# Tuning a minibinder against a Phenylobacterium response regulator

The target is a response regulator from Phenylobacterium sp.

Target sequence: MPASATPSSAAPAPASPTVVLVDDDVALLQALRFALEIDGFRVVTCETGEQLVEIPLPAEACLVIDFRLSGLDGLAALDDLRRRGVTLPAILITSYASPALHARARCAQAVVLEKPLLGDVLTTCIREVLAPG

Starting binder: GEEIEEEREEALRRLRRILELAEEVLEEIRENGGDDDELFEFIRFMKFLVRRLLRKIDDGDEDFFRRNADKIEPFVDFLSRYLRRILRELRRRR

Folding the sequences together gives this model.
Amino acid sequence: MPASATPSSAAPAPASPTVVLVDDDVALLQALRFALEIDGFRVVTCETGEQLVEIPLPAEACLVIDFRLSGLDGLAALDDLRRRGVTLPAILITSYASPALHARARCAQAVVLEKPLLGDVLTTCIREVLAPG
Amino acid sequence: GEEIEEEREEALRRLRRILELAEEVLEEIRENGGDDDELFEFIRFMKFLVRRLLRKIDDGDEDFFRRNADKIEPFVDFLSRYLRRILRELRRRR
Repeated sequence: MPASATPSSAAPAPASPTVVLVDDDVALLQALRFALEIDGFRVVTCETGEQLVEIPLPAEACLVIDFRLSGLDGLAALDDLRRRGVTLPAILITSYASPALHARARCAQAVVLEKPLLGDVLTTCIREVLAPG
Repeated sequence: GEEIEEEREEALRRLRRILELAEEVLEEIRENGGDDDELFEFIRFMKFLVRRLLRKIDDGDEDFFRRNADKIEPFVDFLSRYLRRILRELRRRR
């Protein structure tokens, strides 16, 4: 039998990419979690902006944040993370993206995705923001 | 073996029923004036997921269902309960 445990000197295989989902709509959160897990992502879920700003974040991940959250809104939560030096790529999901919202998202370094999340648009966006270069 | 294949067939049957339920919900939203834009779009998203899941299971990738059976069952249970609840609520509003 080949030895299964040798110290590796080669570049490690890419780990399964992680997505941190933030949405207070539990039904949507469950559906998105399932969709992403089926597509090979590891998924961490938060139901509030307060949870997002308090959990230990993975070193490499994509943040997927619904704008409308009870309490701390999604951009306010992301702003707080950015002030703390978090540079993870972020996608903001919203039903309406006014010019003011686009400006806020740009300042927070978030890509805006408007609902509806048709087809594989979310998965495609996640892979794009996680892609090297 | 035979047990995983029976689970697969049952999952396929339940997912097809879920598509029927989703269509019923969409029709009820339209009959109520179509004012539940967020709900309507969510049901469309659920239909997309279910159709995609059906294709992945049905394409003969035996390993896909086996690898994901423990996630598929709770998801199917969730969707079934959710859609039936929504359908009842929409019909009460009429």

All structures and binding changes here come from computer predictions, and none is measured.

## Trial 1

For Phe45Leu, Arg52Ile and Phe78Val together, the predicted outcome is a large loss of affinity. In the starting binder, Phe45 rests against target Leu28, Ala31 and Leu32, Arg52 forms a salt bridge with Asp39, and Phe78 meets Ala27 and Gln30. The mutations remove a charge and two rings, and the model cannot place the variant reliably. The starting binder remains the working design.

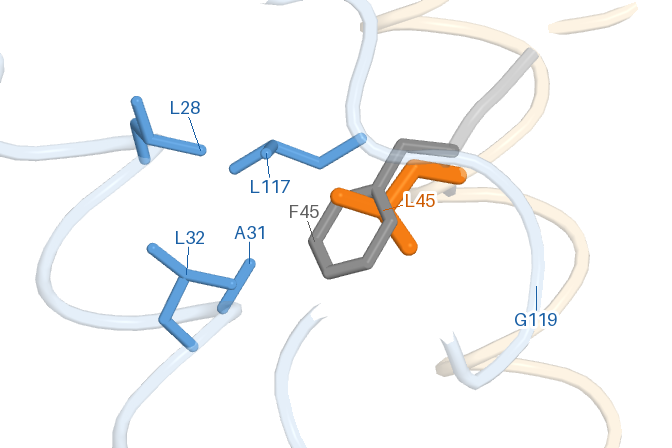
Phe45Leu near Leu28, Ala31 and Leu32, with the old side chain gray, the new one orange and target residues blue. Only one of the repeated predictions is pictured each time, with dashes for its possible hydrogen bonds; the text goes by what most predictions agree on, which may be fewer bonds.

## Trial 2

Predicted binding by the Glu38Pro, Phe48Met and Ile72Val variant trails that of the working design. Met48 still touches target Gly119 and Val72 still touches Phe34, but Pro38 loses the glutamate's faint contact with Ser95. Proline may disturb the binder's second helix, or the slimmer side chains may cover less surface. None is kept.

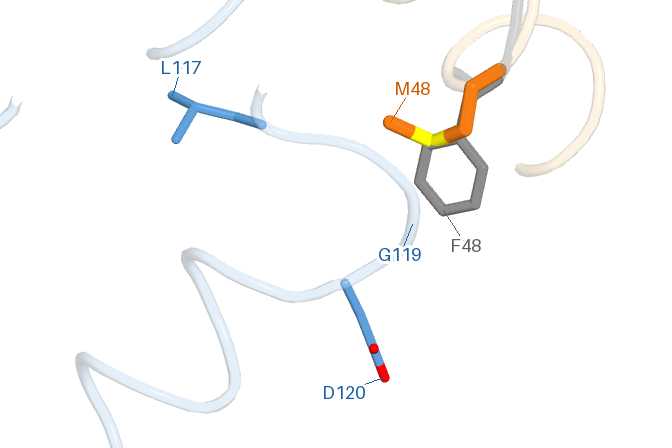
Phe48Met beside target Leu117, Gly119 and Asp120.

## Trial 3

Combining Glu41Asn, Lys71Phe and Phe75Ile severely compromises predicted affinity. Binder Glu41 normally lies against target Pro116, Lys71 against Phe34 and Glu37, and Phe75 against Ala31 and Phe34. The variant has no dependable placement, so its contacts are unknown, though branched isoleucine may be a poor substitute for a flat ring. The set is dropped.

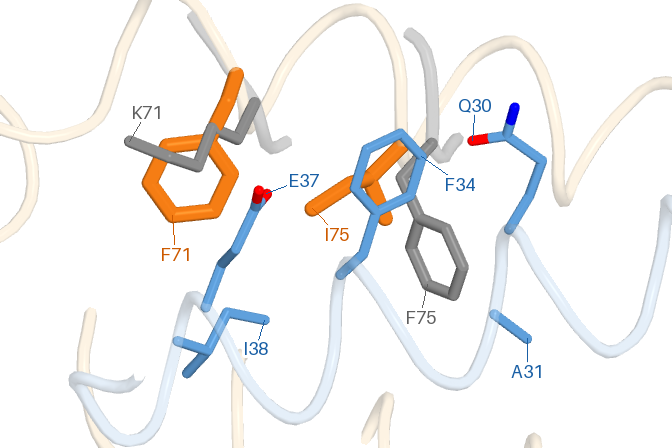
Phe75Ile and Lys71Phe near target Ala31, Phe34 and Glu37.

## Trial 4

Computationally, the binder carrying Phe45Gln, Leu49Arg and Phe75Tyr compares very unfavorably with the working design and is discarded. Its position on the target becomes uncertain. All three original side chains touch target Ala31, with Leu49 also reaching Ala35. Bringing an amide, a charge and a hydroxyl to this nonpolar patch probably buries groups that prefer water.

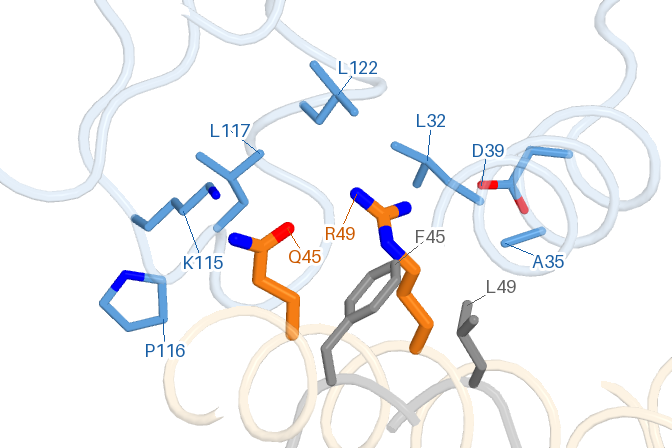
Phe45Gln and Leu49Arg near target Leu32, Ala35 and Leu117.

## Trial 5

The model suggests that Lys71Arg with Phe75Gln leaves affinity far lower than before, with no trustworthy binding arrangement. Arginine preserves the positive charge near target Glu37, whereas glutamine replaces the ring against Ala31 and Phe34 with a polar group. That makes Phe75Gln the likelier culprit, although neither is tested alone. Both are dropped.

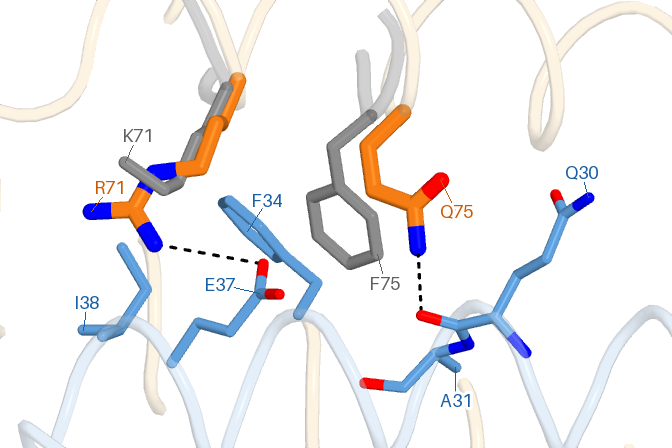
Phe75Gln and Lys71Arg near target Ala31, Phe34 and Glu37.

## Trial 6

With Lys56Leu, Phe75Met and Tyr82Phe, the prediction is a steep drop in affinity. Leu56 only grazes target Ile38, which the lysine contacted well. Met75 keeps Phe34 but loses Ala31, while Phe82 stays on Ala27. Elsewhere, binder Arg44 gains Leu118 and Leu49 gains Phe34, but Phe45 loses Leu28. The interface appears to shift into a poorer fit, and the working design stands.

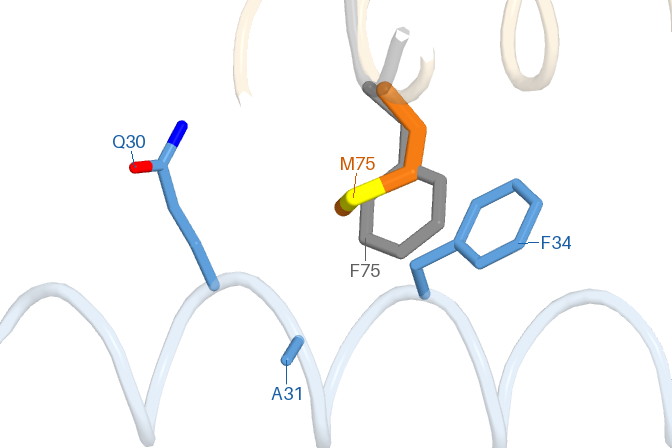
Phe75Met beside target Gln30, Ala31 and Phe34.

## Trial 7

Modelled binding by the Glu41Asp and Phe45Leu variant surpasses that of the working design. The shorter Asp41 keeps both its negative charge and its contact with target Pro116. Leu45 merely brushes Leu28, Leu32 and Leu117, where the ring pressed against Leu28, Ala31 and Leu32.

Lighter contact does not readily explain a gain, though less bulk might let the helix settle more comfortably. Both mutations enter the working design. Evidently Leu45 can be tolerated, which casts suspicion on its companions in trial 1.

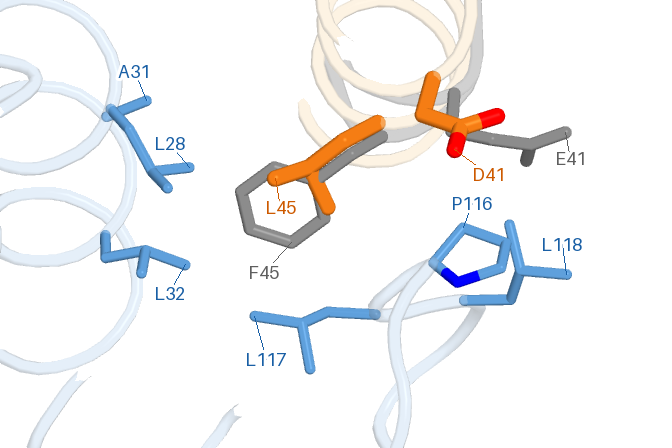
Phe45Leu and Glu41Asp near target Leu28, Leu32, Pro116 and Leu117.

## Trial 8

The Lys71Ile and Ile72Leu pair weakens predicted affinity and is not kept. Both binder positions still touch target Phe34, but Ile71 trades Glu37 for Ile38. Lysine offers a carbon chain to the ring and a positive tip near the acid, so losing that dual character may matter. The reshaped side chain at 72 could also contribute.

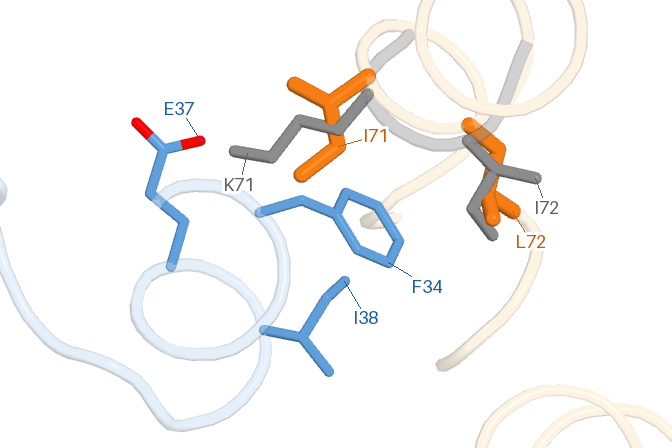
Lys71Ile and Ile72Leu beside target Phe34, Glu37 and Ile38.

## Trial 9

In the calculations, the binder with Leu45Gln, Phe75Ile and Tyr82Phe fares much worse than the working design, and no convincing complex emerges. Glutamine puts a polar group where Leu45 skimmed target Leu28, Leu32 and Leu117, while the ring against Ala31 and Phe34 disappears again. Either could be costly, obscuring any effect at 82. Nothing carries forward.

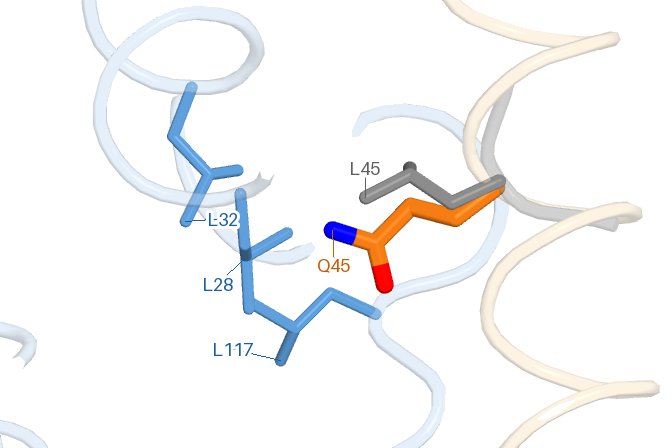
Leu45Gln among target Leu28, Leu32 and Leu117.

## Trial 10

According to the model, Asp41Met, Arg44Trp and Phe48Glu leave affinity much lower. Met41 retains target Pro116, and Trp44 leans on Leu118 more fully than arginine did. Glu48, however, has no lasting contact, where the phenylalanine covered Gly119. Replacing that cover with a negative charge near target Asp120 plausibly outweighs the tryptophan's added contact. All three are dropped.

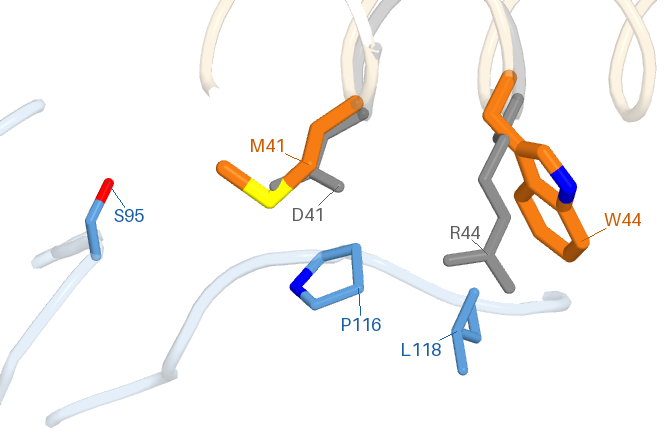
Asp41Met and Arg44Trp near target Ser95, Pro116 and Leu118.

## Trial 11

For Arg52Asn with Phe64Asp, the forecast is a loss of affinity. Asn52 gives up the salt bridge to target Asp39 and just grazes Asp120, while Asp64 loses the ring's contact with Ile38. Binder Lys56 leaves Ile38 to pair with Asp39, Leu53 moves from Phe34 to Ile38, and Ile72 loses Phe34. The substitute salt bridge apparently cannot repay these losses, so the working design is unchanged.

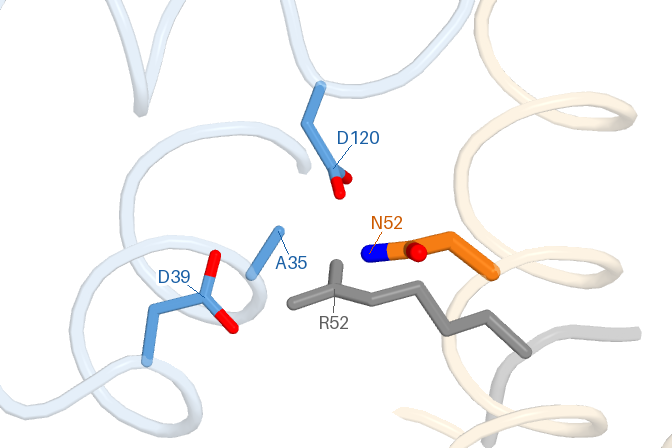
Arg52Asn near target Ala35, Asp39 and Asp120.

## Trial 12

Expected binding by the Asp41Leu, Phe42Lys and Leu49Phe variant falls far behind the working design. Leu41 loses target Pro116. Lys42 abandons Ala27, Leu28 and Ala31 for a salt bridge with Asp25, and Phe49 exchanges Ala31 for Leu32 while keeping Ala35. Binder Glu38 gains a hydrogen bond to Ser95, and Leu45 presses closer to Leu28 and Leu117. These additions seem not to offset the lost nonpolar contacts, and the variant is discarded.

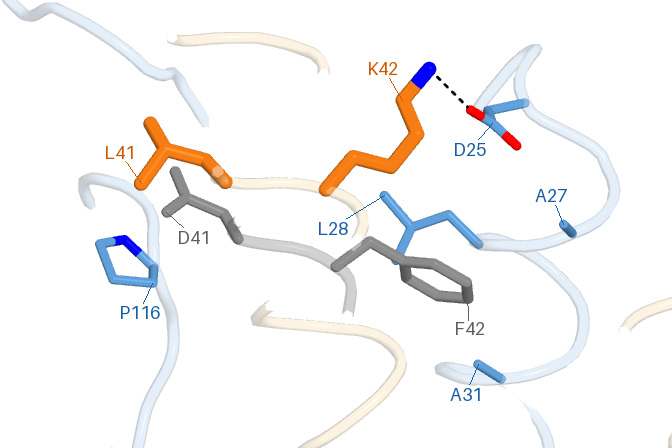
Phe42Lys and Asp41Leu near target Asp25, Ala27, Leu28 and Pro116.

## Trial 13

The Phe42Leu and Phe48Leu mutations leave predicted affinity about the same. Leu42 keeps target Ala27 and Leu28 but loses Ala31, Leu48 shifts from Gly119 to Leu118, and binder Leu45 settles against Leu32. Smaller hydrophobic side chains seem acceptable here, though opposing effects could cancel. With no clear gain, the pair is not adopted.

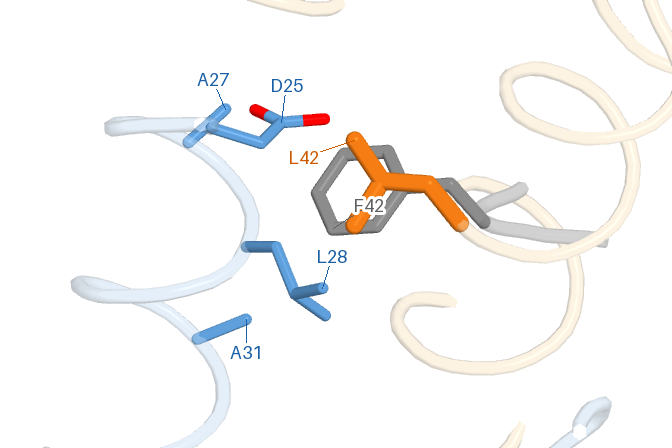
Phe42Leu beside target Ala27, Leu28 and Ala31.

## Trial 14

Computationally, the binder bearing Leu53Val, Phe75Leu and Tyr82Phe binds far less favorably than the working design, and its placement is unreliable. Leu53 and Phe75 normally meet target Phe34 from different binder helices. Shrinking both may leave that ring poorly enclosed, while the change near Ala27 removes only a hydroxyl. The set is dropped.

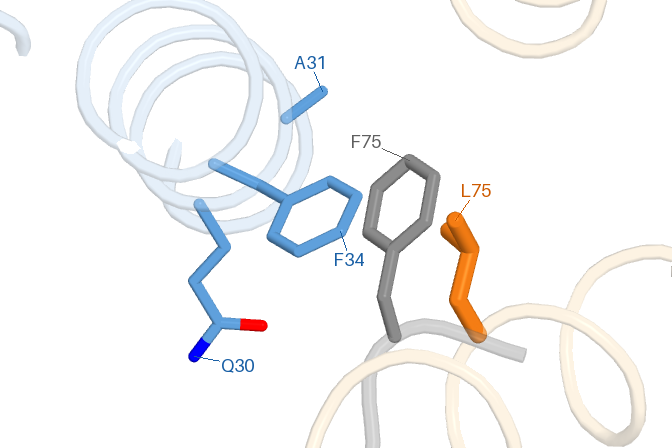
Phe75Leu near target Gln30, Ala31 and Phe34.

## Trial 15

The model indicates that Lys56Val with Phe75Met leaves affinity well below its previous level, with the complex too uncertain to interpret. Valine may be too short to reach target Ile38, and flexible methionine may not reproduce the ring's fit against Ala31 and Phe34. Trial 6 altered both positions too, so their effects remain entangled. Neither is retained.

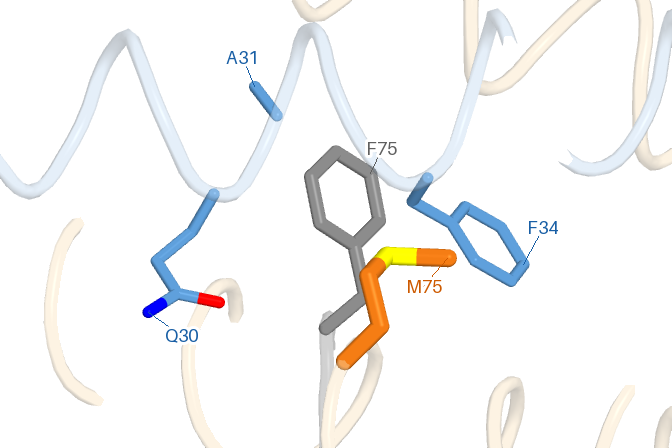
Phe75Met near target Gln30, Ala31 and Phe34.

## Trial 16

For Glu38Ile, Lys71Asn and Phe75Leu, the predicted result is a major loss of affinity, without a credible binding arrangement. Binder Glu38 only brushed target Ser95, so the likelier causes are the shorter, neutral Asn71 near Phe34 and Glu37 and the missing ring at 75. The working design stays.

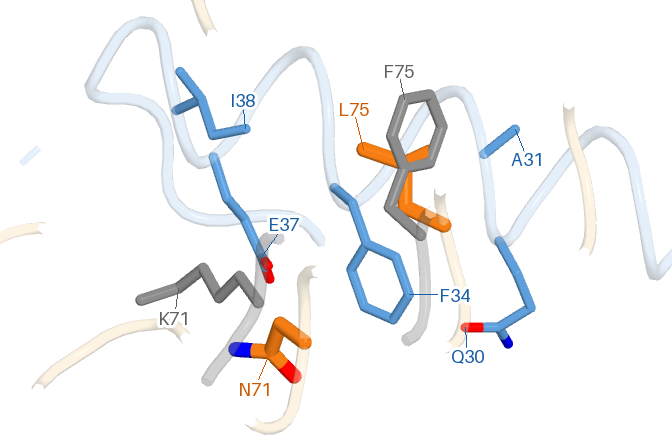
Phe75Leu and Lys71Asn near target Ala31, Phe34 and Glu37.

## Trial 17

Predicted binding by the Phe42Leu, Ser80Asn and Tyr82Phe variant exceeds that of the working design. As in trial 13, Leu42 holds target Ala27 and Leu28 while releasing Ala31, and binder Leu45 gains firmer contact with Leu32. Phe82 stays against Ala27, where shedding a hydroxyl may suit the nonpolar neighbor. Position 80 makes no consistent target contact before or after. The contacts do not reveal which mutation supplies the gain, and all three are kept.

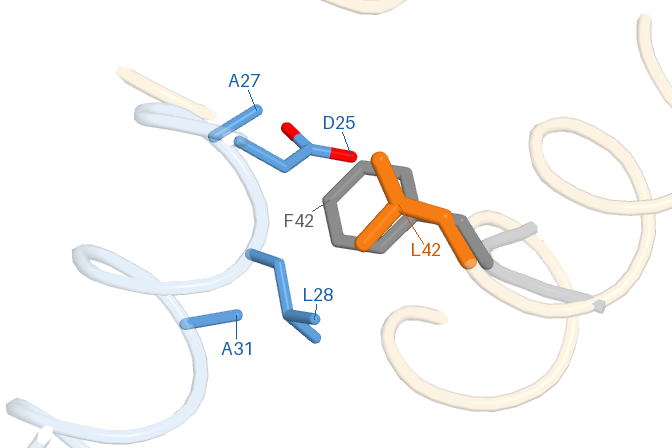
Phe42Leu beside target Asp25, Ala27, Leu28 and Ala31.

## The resulting design

The best design overall carries Glu41Asp, Phe42Leu, Phe45Leu, Ser80Asn and Tyr82Phe. It is predicted to bind better than the starting binder, with a confidently modelled interface.

Final binder: GEEIEEEREEALRRLRRILELAEEVLEEIRENGGDDDELFDLIRLMKFLVRRLLRKIDDGDEDFFRRNADKIEPFVDFLNRFLRRILRELRRRR

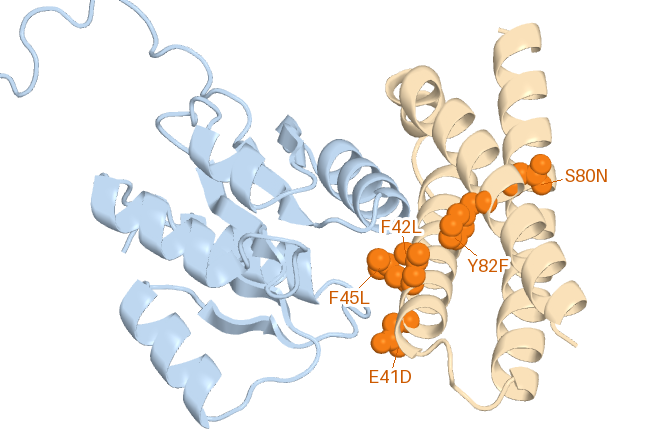
The final complex, with the target pale blue, the binder pale orange and side chains that differ from the start as orange spheres.

## What this target wants

The predictions favor hydrophobic coverage of the target's helical surface from Ala27 to Ile38, supplied by the binder's second and third helices. Phe75, against Ala31 and Phe34, looks especially worth preserving: every variant replacing it fares far worse, although each carries other mutations too. Binder Leu53 and Ile72 also meet Phe34, Leu49 covers Ala31 and Ala35, and Phe64, Lys56 and Asn68 surround Ile38.

Bigger is not always better. The favored design uses leucines at 42 and 45 against target Ala27, Leu28 and Leu32, with rings at 78 and 82 beside Ala27. Along the target's loop, Asp41 meets Pro116, Arg44 meets Leu118, and Phe48 covers Gly119, though leucine at 48 appears tolerable.

At the acidic edges, the predictions favor long, positive side chains: Arg52 pairing with target Asp39 and Asp120, and Lys71 spanning Phe34 and Glu37. They argue against polar or charged replacements at binder positions 42, 45, 48, 49, 64 and 75, and against trading hydrophobic contact for a new salt bridge. Because every trial combines mutations, these preferences are inferences from the overall pattern.